Substitutions in a minibinder against a Nitrospira dioxygenase domain

The target is a prolyl 4-hydroxylase alpha subunit Fe(2+) 2OG dioxygenase domain-containing protein from an unclassified Nitrospira.

Target sequence: MASWEESQLTFMIYLNEGMTGGETRFFADMEQTFLQHPYLSVEPKEGMALVFMHSIWHEGAVVSSGEKYVLRTDIMYRQVLKL

Starting binder: MSTYTLRRLEIITENGQPKILIFEIDPDDREVPLLEVAKGVLEQLFPNSEIEGEEEPVDPDDDGLFIRLRLRVTDLKTGREIEVEFNFRLIKVR

Co-folded model of the target and the binder:
Amino acid sequence: MASWEESQLTFMIYLNEGMTGGETRFFADMEQTFLQHPYLSVEPKEGMALVFMHSIWHEGAVVSSGEKYVLRTDIMYRQVLKL
Amino acid sequence: MSTYTLRRLEIITENGQPKILIFEIDPDDREVPLLEVAKGVLEQLFPNSEIEGEEEPVDPDDDGLFIRLRLRVTDLKTGREIEVEFNFRLIKVR
Repeated sequence: MASWEESQLTFMIYLNEGMTGGETRFFADMEQTFLQHPYLSVEPKEGMALVFMHSIWHEGAVVSSGEKYVLRTDIMYRQVLKL
Repeated sequence: MSTYTLRRLEIITENGQPKILIFEIDPDDREVPLLEVAKGVLEQLFPNSEIEGEEEPVDPDDDGLFIRLRLRVTDLKTGREIEVEFNFRLIKVR
């Protein structure tokens, strides 16, 4: 019987758009995160989905107006071993 | 016909930068089941594979769990199989 491995992937789906703020920012490392120097900022768009390594430095910006709804999961997987 | 299409919008790969996959779920299909979305994502991650799956009951003791999916991905060239689980949570940010 195979056991579960921890997922290395995060999967997010934006469910709405039109808010102020709320972008998902990605950073190259901890230093760039502290400095707030993202290499990518993703604006929410209804129906847009992201898949990325769980360990990537990222954060959601403050939502200053409106609301932001997201469906989020880790993708958990294991190999099925035959006997 | 309830076919949906994921469009890969962008793959960010690069020297020292982690890979990020960006998809658009077909905007013309207002009621795309999450199971079908999950299959589409797995087709992008595991090309040339057969994908089957189903929604599973949500554990009543796990507050906030929205939908649980279990899928099987079979590589058509080798016959090797993986089992994949999604545990979607709805997040409100205000």

All the structures, and all the changes in binding, come from computation and not from measurement.

1. We begin with E83M, at a binder glutamate that forms a salt bridge and a backbone hydrogen bond with the target's R78. Predicted affinity is about the same as for the starting design, which remains the current lead. Methionine keeps only the backbone bond, so the salt bridge appears dispensable.

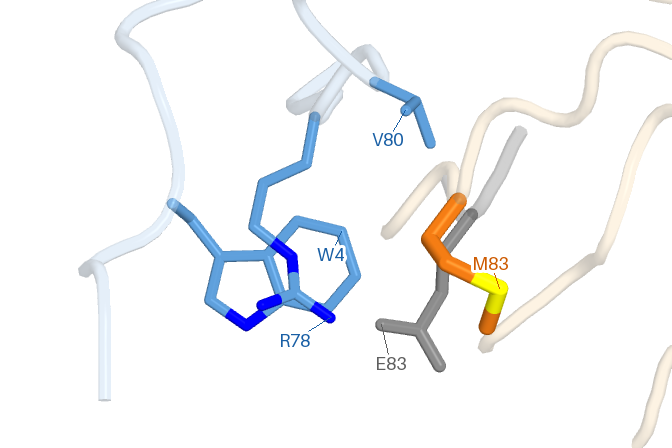
E83M near the target's W4, R78 and V80, with the old side chain gray, the new one orange and target residues blue. Each close-up shows one of several predicted models, with close polar atoms joined by dashes; the text goes by what most predictions agree on, which may be fewer bonds.

2. Next is Q17F/E81L/E83N/R94L. On the target, the original residues meet Y39, V80, R78 and, faintly, V63 and G66, in that order. This mutant is inferior by the score. The binder's F17 adds contact with the target's A28, and both backbone bonds survive at 81 and 83, though the salt bridge goes. Since that loss was tolerated before, it is unlikely to be the whole explanation.

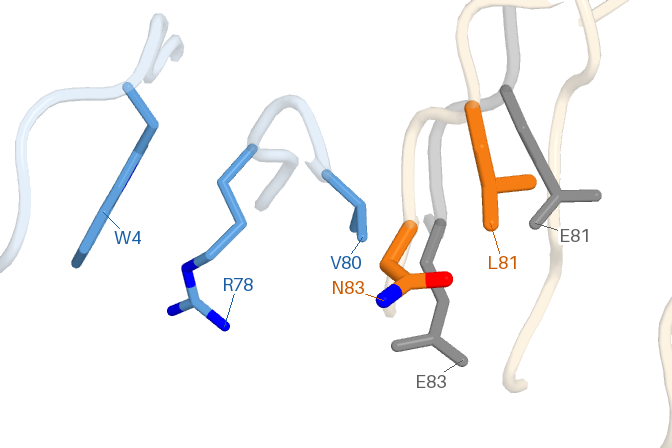
E83N and E81L beside the target's W4, R78 and V80.

3. F88W enlarges a binder ring that lies against the target's F11, I13, L71, R72 and T73. The score hardly moves, and the lead stands. Tryptophan touches the same residues, suggesting that this largely nonpolar patch has room for either ring.

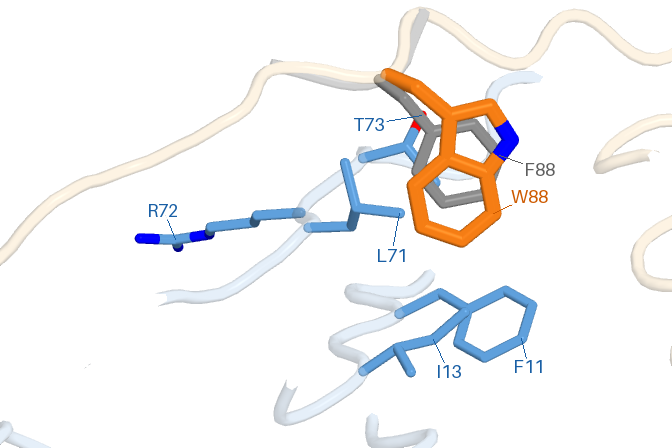
F88W among the target's F11, I13, L71, R72 and T73.

4. V37A trims a valine in the binder's helix that only grazes the target's F11 and I13. Predicted affinity is essentially unchanged. Alanine still brushes F11, and the binder's F23 now reaches that ring too. The valine probably contributes little.

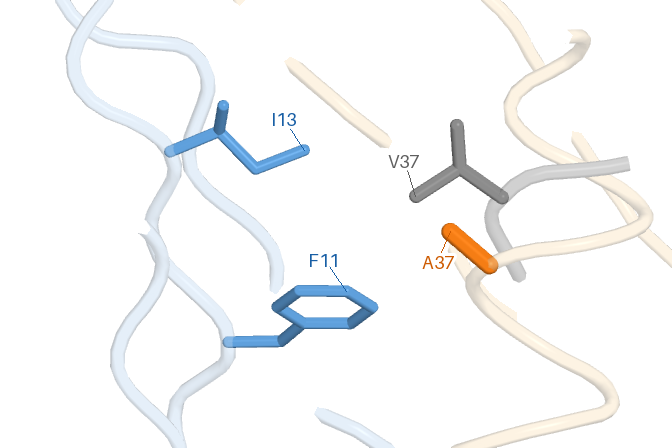
V37A with the target's F11 and I13.

5. Now take L45I/E81Q/E83K/F88L. The binder's L45 lightly touches the target's L9 and I75, while its E81, E83 and F88 meet V80, R78 and the patch around F11, respectively. Predicted affinity is lower. The binder's I45 settles against the target's L9, but L88 no longer reaches I13, and K83 brings a positive charge close to R78. Repulsion and thinner packing are both plausible causes, and this mutant cannot separate them.

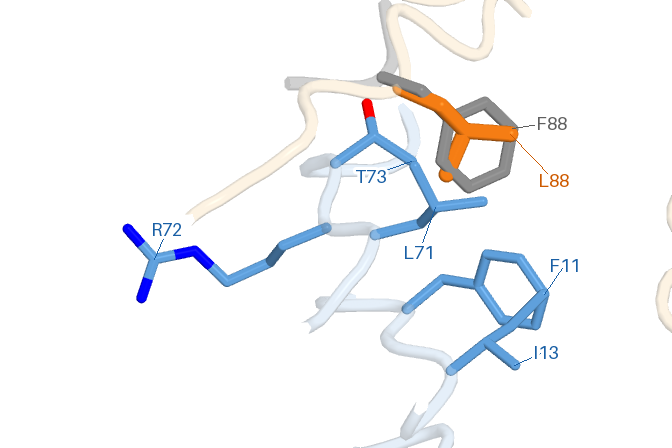
F88L against the target's F11, I13, L71, R72 and T73.

6. L34D replaces a leucine in the binder's helix that rests on the target's L71. The mutant is far inferior by the score. Aspartate makes no lasting contact with the target. A short, charged side chain presumably makes a poor neighbor for this nonpolar surface, and it may also unsettle the helix.

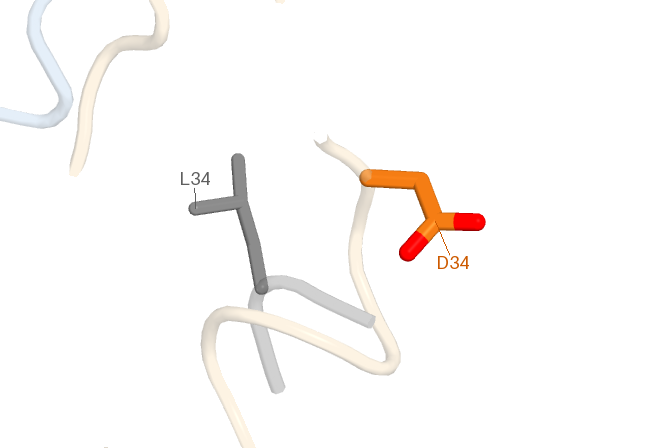
L34D, with the old binder overlaid on the new pose and no target residue near enough to draw.

7. P18V changes a proline in the binder's second strand that contacts the target's I56. Predicted affinity is higher, and this mutant becomes the current lead. Valine itself only skims the target's L9 and M53, but the neighboring binder residue, K19, now lies against M53 and forms a backbone hydrogen bond with it. Proline constrains the backbone, so removing it probably lets the strand pair further along the target.

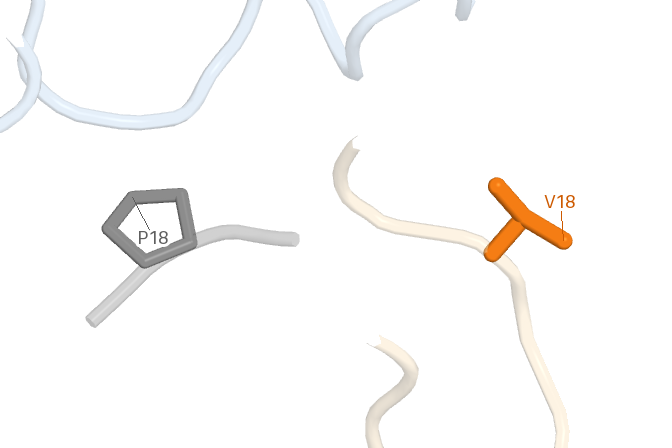
P18V, with the old binder overlaid on the new pose and no target residue near enough to draw.

8. On that background, E85D shortens a binder glutamate that touches the target's W4 and pairs with the backbone of M76. By the score it is inferior to the lead. Aspartate keeps the backbone bond, loses W4 and gains a salt bridge with the target's R78. The contacts do not readily explain the decline, although aspartate's generally poor fit in strands may contribute.

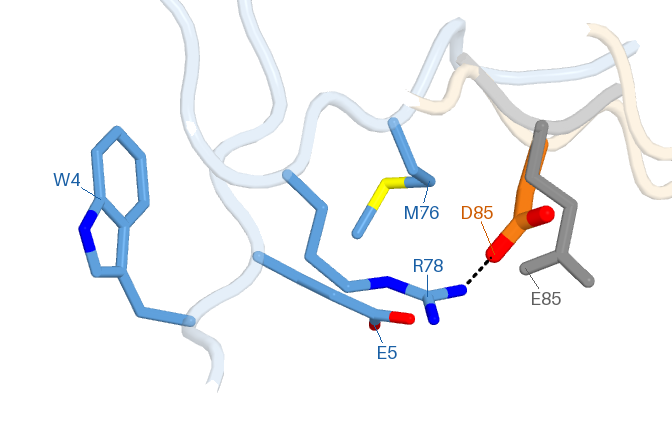
E85D with the target's W4, E5, M76 and R78.

9. L21A/E24Q/F86M/F88W alters two binder strands. In one, L21 packs and pairs with the target's V51, and E24 forms a salt bridge with its K45. In the other, F86 covers the target's F11, T73 and I75, and F88 sits alongside. The mutant is superior by the score, and all four substitutions join P18V in the current lead. The binder's A21 keeps its backbone bond, while Q24 trades the salt bridge for contact with the target's M48 and a hydrogen bond to the backbone of E46. The binder's M86 keeps the old contacts, and W88 regains the target's I13. Flexible methionine may accommodate the larger ring, but no single substitution can be credited, and F88W alone made little difference earlier.

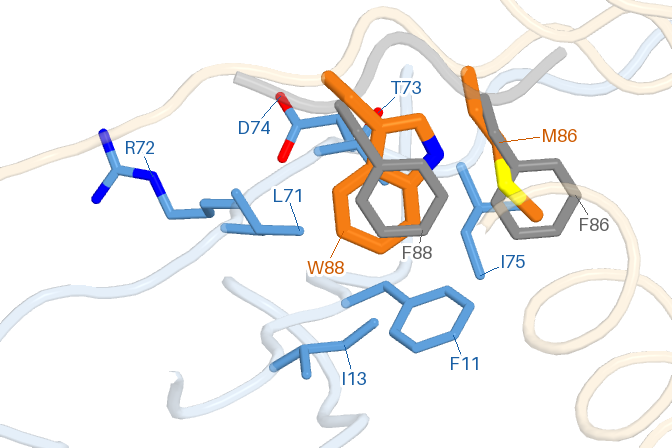
F88W and F86M over the target's F11, I13, L71, R72, T73, D74 and I75.

10. F23R concerns a binder phenylalanine that lies on the target's A49 and pairs with its backbone. Predicted affinity is much lower. Arginine preserves the backbone bond but loses the packing. Strand pairing alone seems insufficient here, and a charge is probably costly so near the target's nonpolar A49 and V51.

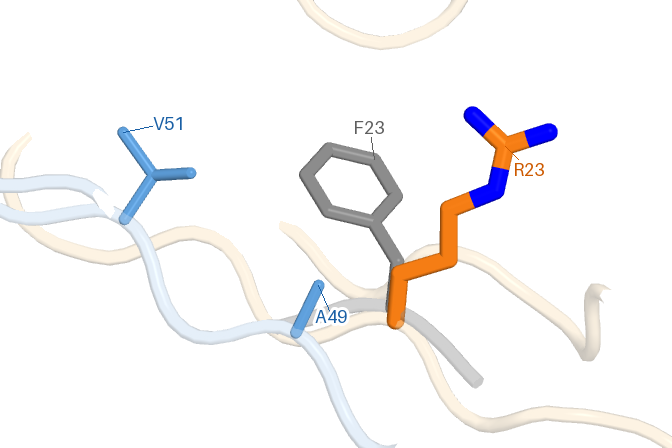
F23R beside the target's A49 and V51.

11. In I25S/L34D/R89D/I91Y, the binder's original I25, R89 and I91 pair with the backbone of the target's G47, R72 and V70, respectively, and L34 rests on L71. The result is far inferior by the score. The backbone bonds persist, but the binder's S25 swaps packing on the target's G47 for another hydrogen bond, Y91 loses packing on V70, and D34 again finds no stable partner. L34D was very damaging alone and could account for the drop, leaving the others' effects uncertain.

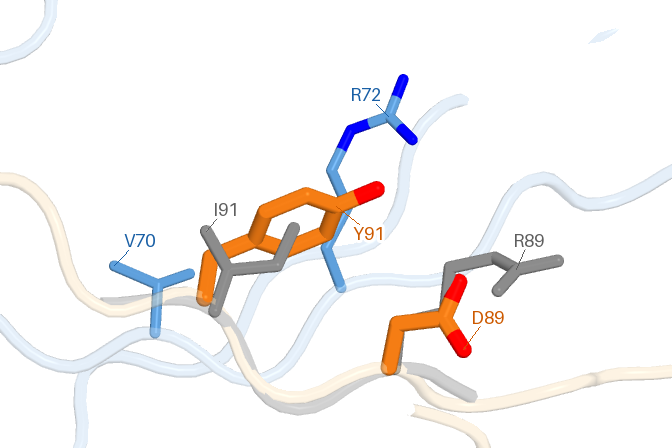
I91Y and R89D with the target's V70 and R72.

12. Consider K19Y/A21E/M86R/K92L. The binder's K19 and A21 pair with the target's M53 and V51, its M86 covers F11, T73 and I75, and its K92 lies along E67 and Y69. Predicted affinity is far lower. No reliable bound arrangement emerges, so we cannot read new contacts. Charges at binder positions 21 and 86, beside largely nonpolar surfaces, are reasonable suspects, but neither is tested alone.

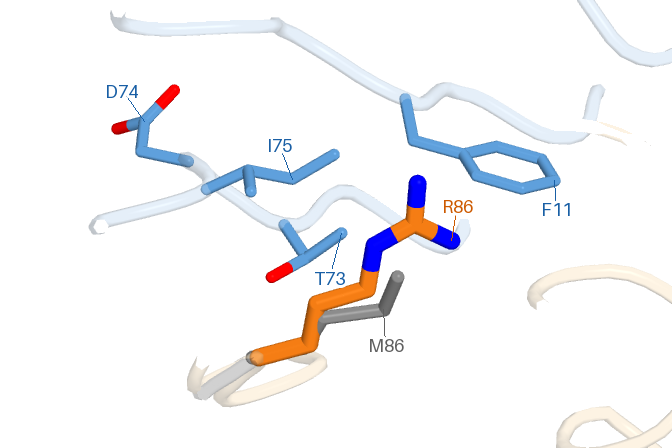
M86R with the target's F11, T73, D74 and I75.

13. E10H/L45I/R80A/E83D comes next. The binder's E10 and L45 make only glancing contacts, around the target's L40 and L9 respectively, its R80 makes no steady one, and its E83 forms a salt bridge with R78. The score is about level, and we keep the lead. The binder's D83 retains the bridge and touches the target's W4, while I45 rests on L9. These positions look tolerant, though opposing effects could cancel.

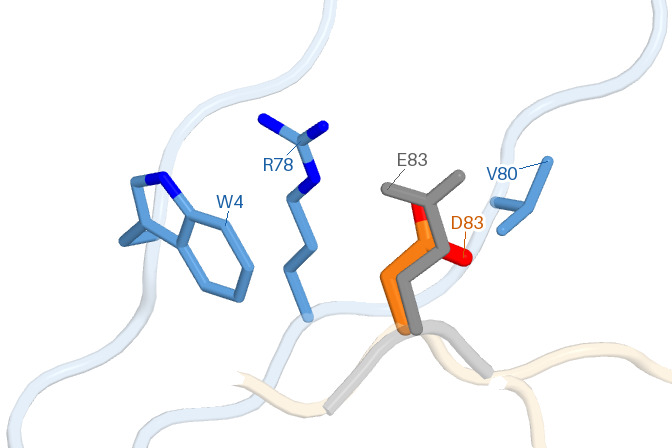
E83D near the target's W4, R78 and V80.

14. F23W/F46Y/V84F/L90F enlarges four binder side chains. F23 sits on the target's A49 and L90 on its L71, while V84 lightly touches the region around I75, and F46 has no consistent partner. Predicted affinity is lower. Yet the binder's W23 adds the target's V51, F84 packs against I75 and Y77, and F90 adds L15 and Y69. The added bulk may strain the fit, but the contacts do not identify a culprit.

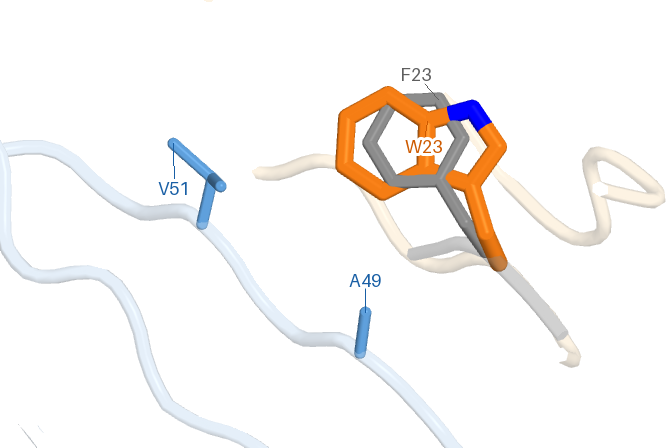
F23W beside the target's A49 and V51.

15. D29I changes a binder loop residue that has no regular contact with the target. Predicted affinity stays close to that of the lead, which we retain. Isoleucine reaches the target's I13 and G47, but the binder's D28 now approaches the like-charged target E46, and its Q24 loses contact with M48. Gains and losses may offset each other.

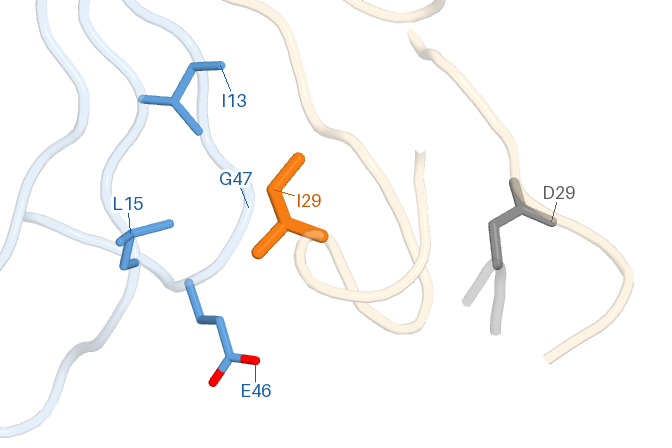
D29I near the target's I13, L15, E46 and G47, with the old binder overlaid on the new pose.

16. I91E puts an acid in place of a binder isoleucine that touches the target's V70 and R72 and pairs with the V70 backbone. The score shows no real difference. Glutamate keeps the backbone bond and the contact with R72, losing only the packing on V70, which therefore seems to matter little.

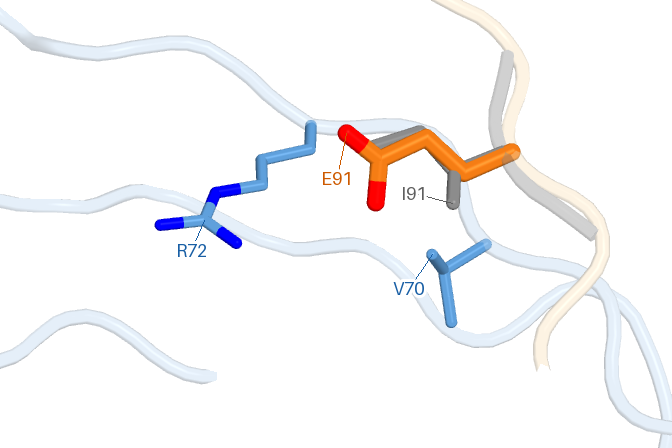
I91E with the target's V70 and R72.

17. E81D shortens a binder residue that packs and pairs with the target's V80 and forms a salt bridge with its K82. Predicted affinity holds steady. Aspartate maintains these interactions and also lies against K82, so either acid appears able to reach.

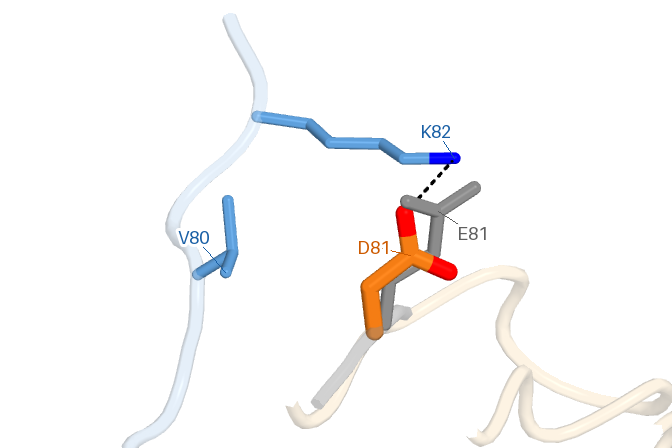
E81D with the target's V80 and K82.

18. With E85W we return to the binder glutamate that touches the target's W4 and pairs with M76. This mutant is comparable to the lead by the score. Tryptophan keeps the backbone bond and leans on the target's R78 instead of W4. Losing W4 is thus not necessarily costly, and is unlikely by itself to explain the result with aspartate.

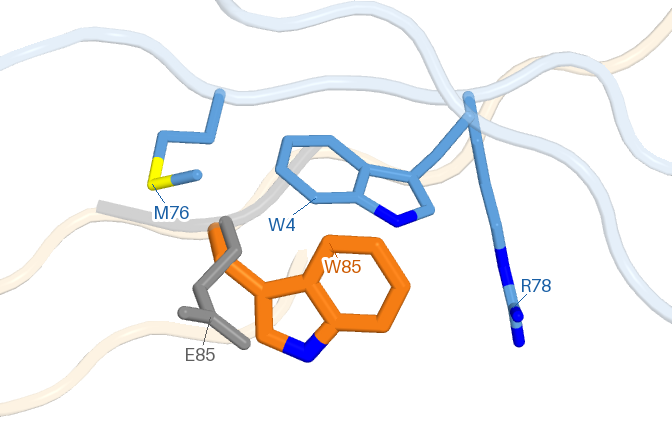
E85W among the target's W4, M76 and R78.

19. F66W enlarges a ring in the binder's fourth strand that contacts the target's L71. Predicted affinity is about the same, and the lead stays. Tryptophan also rests on L71 and finds no new partner, so its extra size seems to add little.

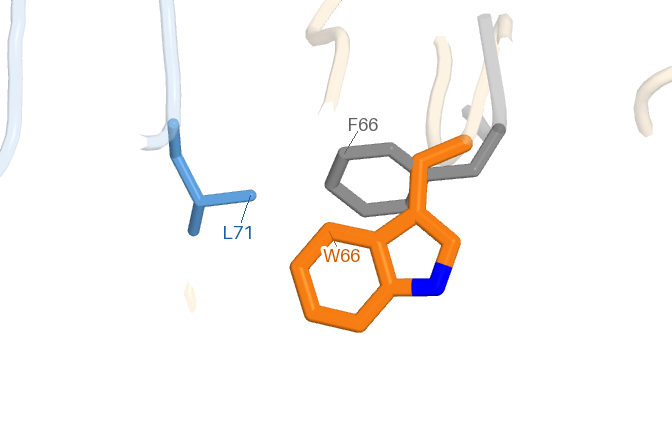
F66W next to the target's L71.

The best design overall is the mutant from paragraph 9, carrying P18V/L21A/E24Q/F86M/F88W, with higher predicted affinity than the starting binder.

Final binder: MSTYTLRRLEIITENGQVKIAIFQIDPDDREVPLLEVAKGVLEQLFPNSEIEGEEEPVDPDDDGLFIRLRLRVTDLKTGREIEVEMNWRLIKVR

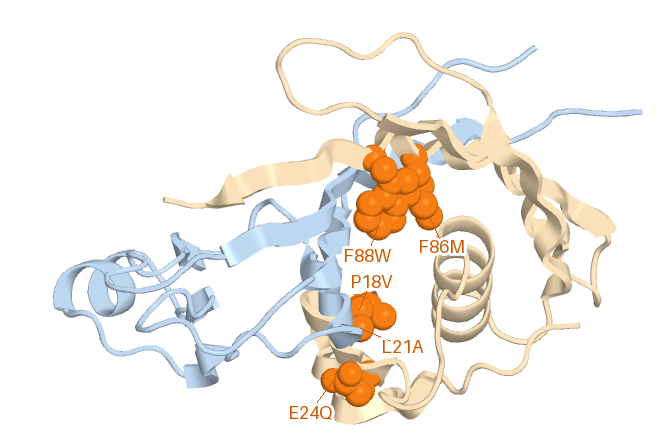
The final complex, with the target pale blue, the binder pale orange and the side chains that differ from the start as orange spheres.

What does this target want? The predictions favor two binder strands paired with its backbone, with residues 19 to 25 running along the target from M53 to G47, and residues 81 to 93 from V80 to K68. Valine is preferred to proline at binder position 18, apparently because it lets that pairing extend.

They also favor nonpolar side chains facing the target's A49, F11, I13 and L71. On the binder, that means phenylalanine at 23, leucine at 34 and either phenylalanine or tryptophan at 66 and 88. Methionine at 86, alanine at 21 and glutamine at 24 are supported only as a group with W88. Binder positions 81, 83 and 91 tolerate some change, and 85 takes glutamate or tryptophan.

The clearest things to avoid in the binder are arginine at 23 and aspartate at 34, followed by aspartate at 85. Lysine facing the target's R78 and several bulkier side chains at once are also suspect, though only from combined substitutions. Extra contacts or a new salt bridge do not by themselves bring higher predicted affinity.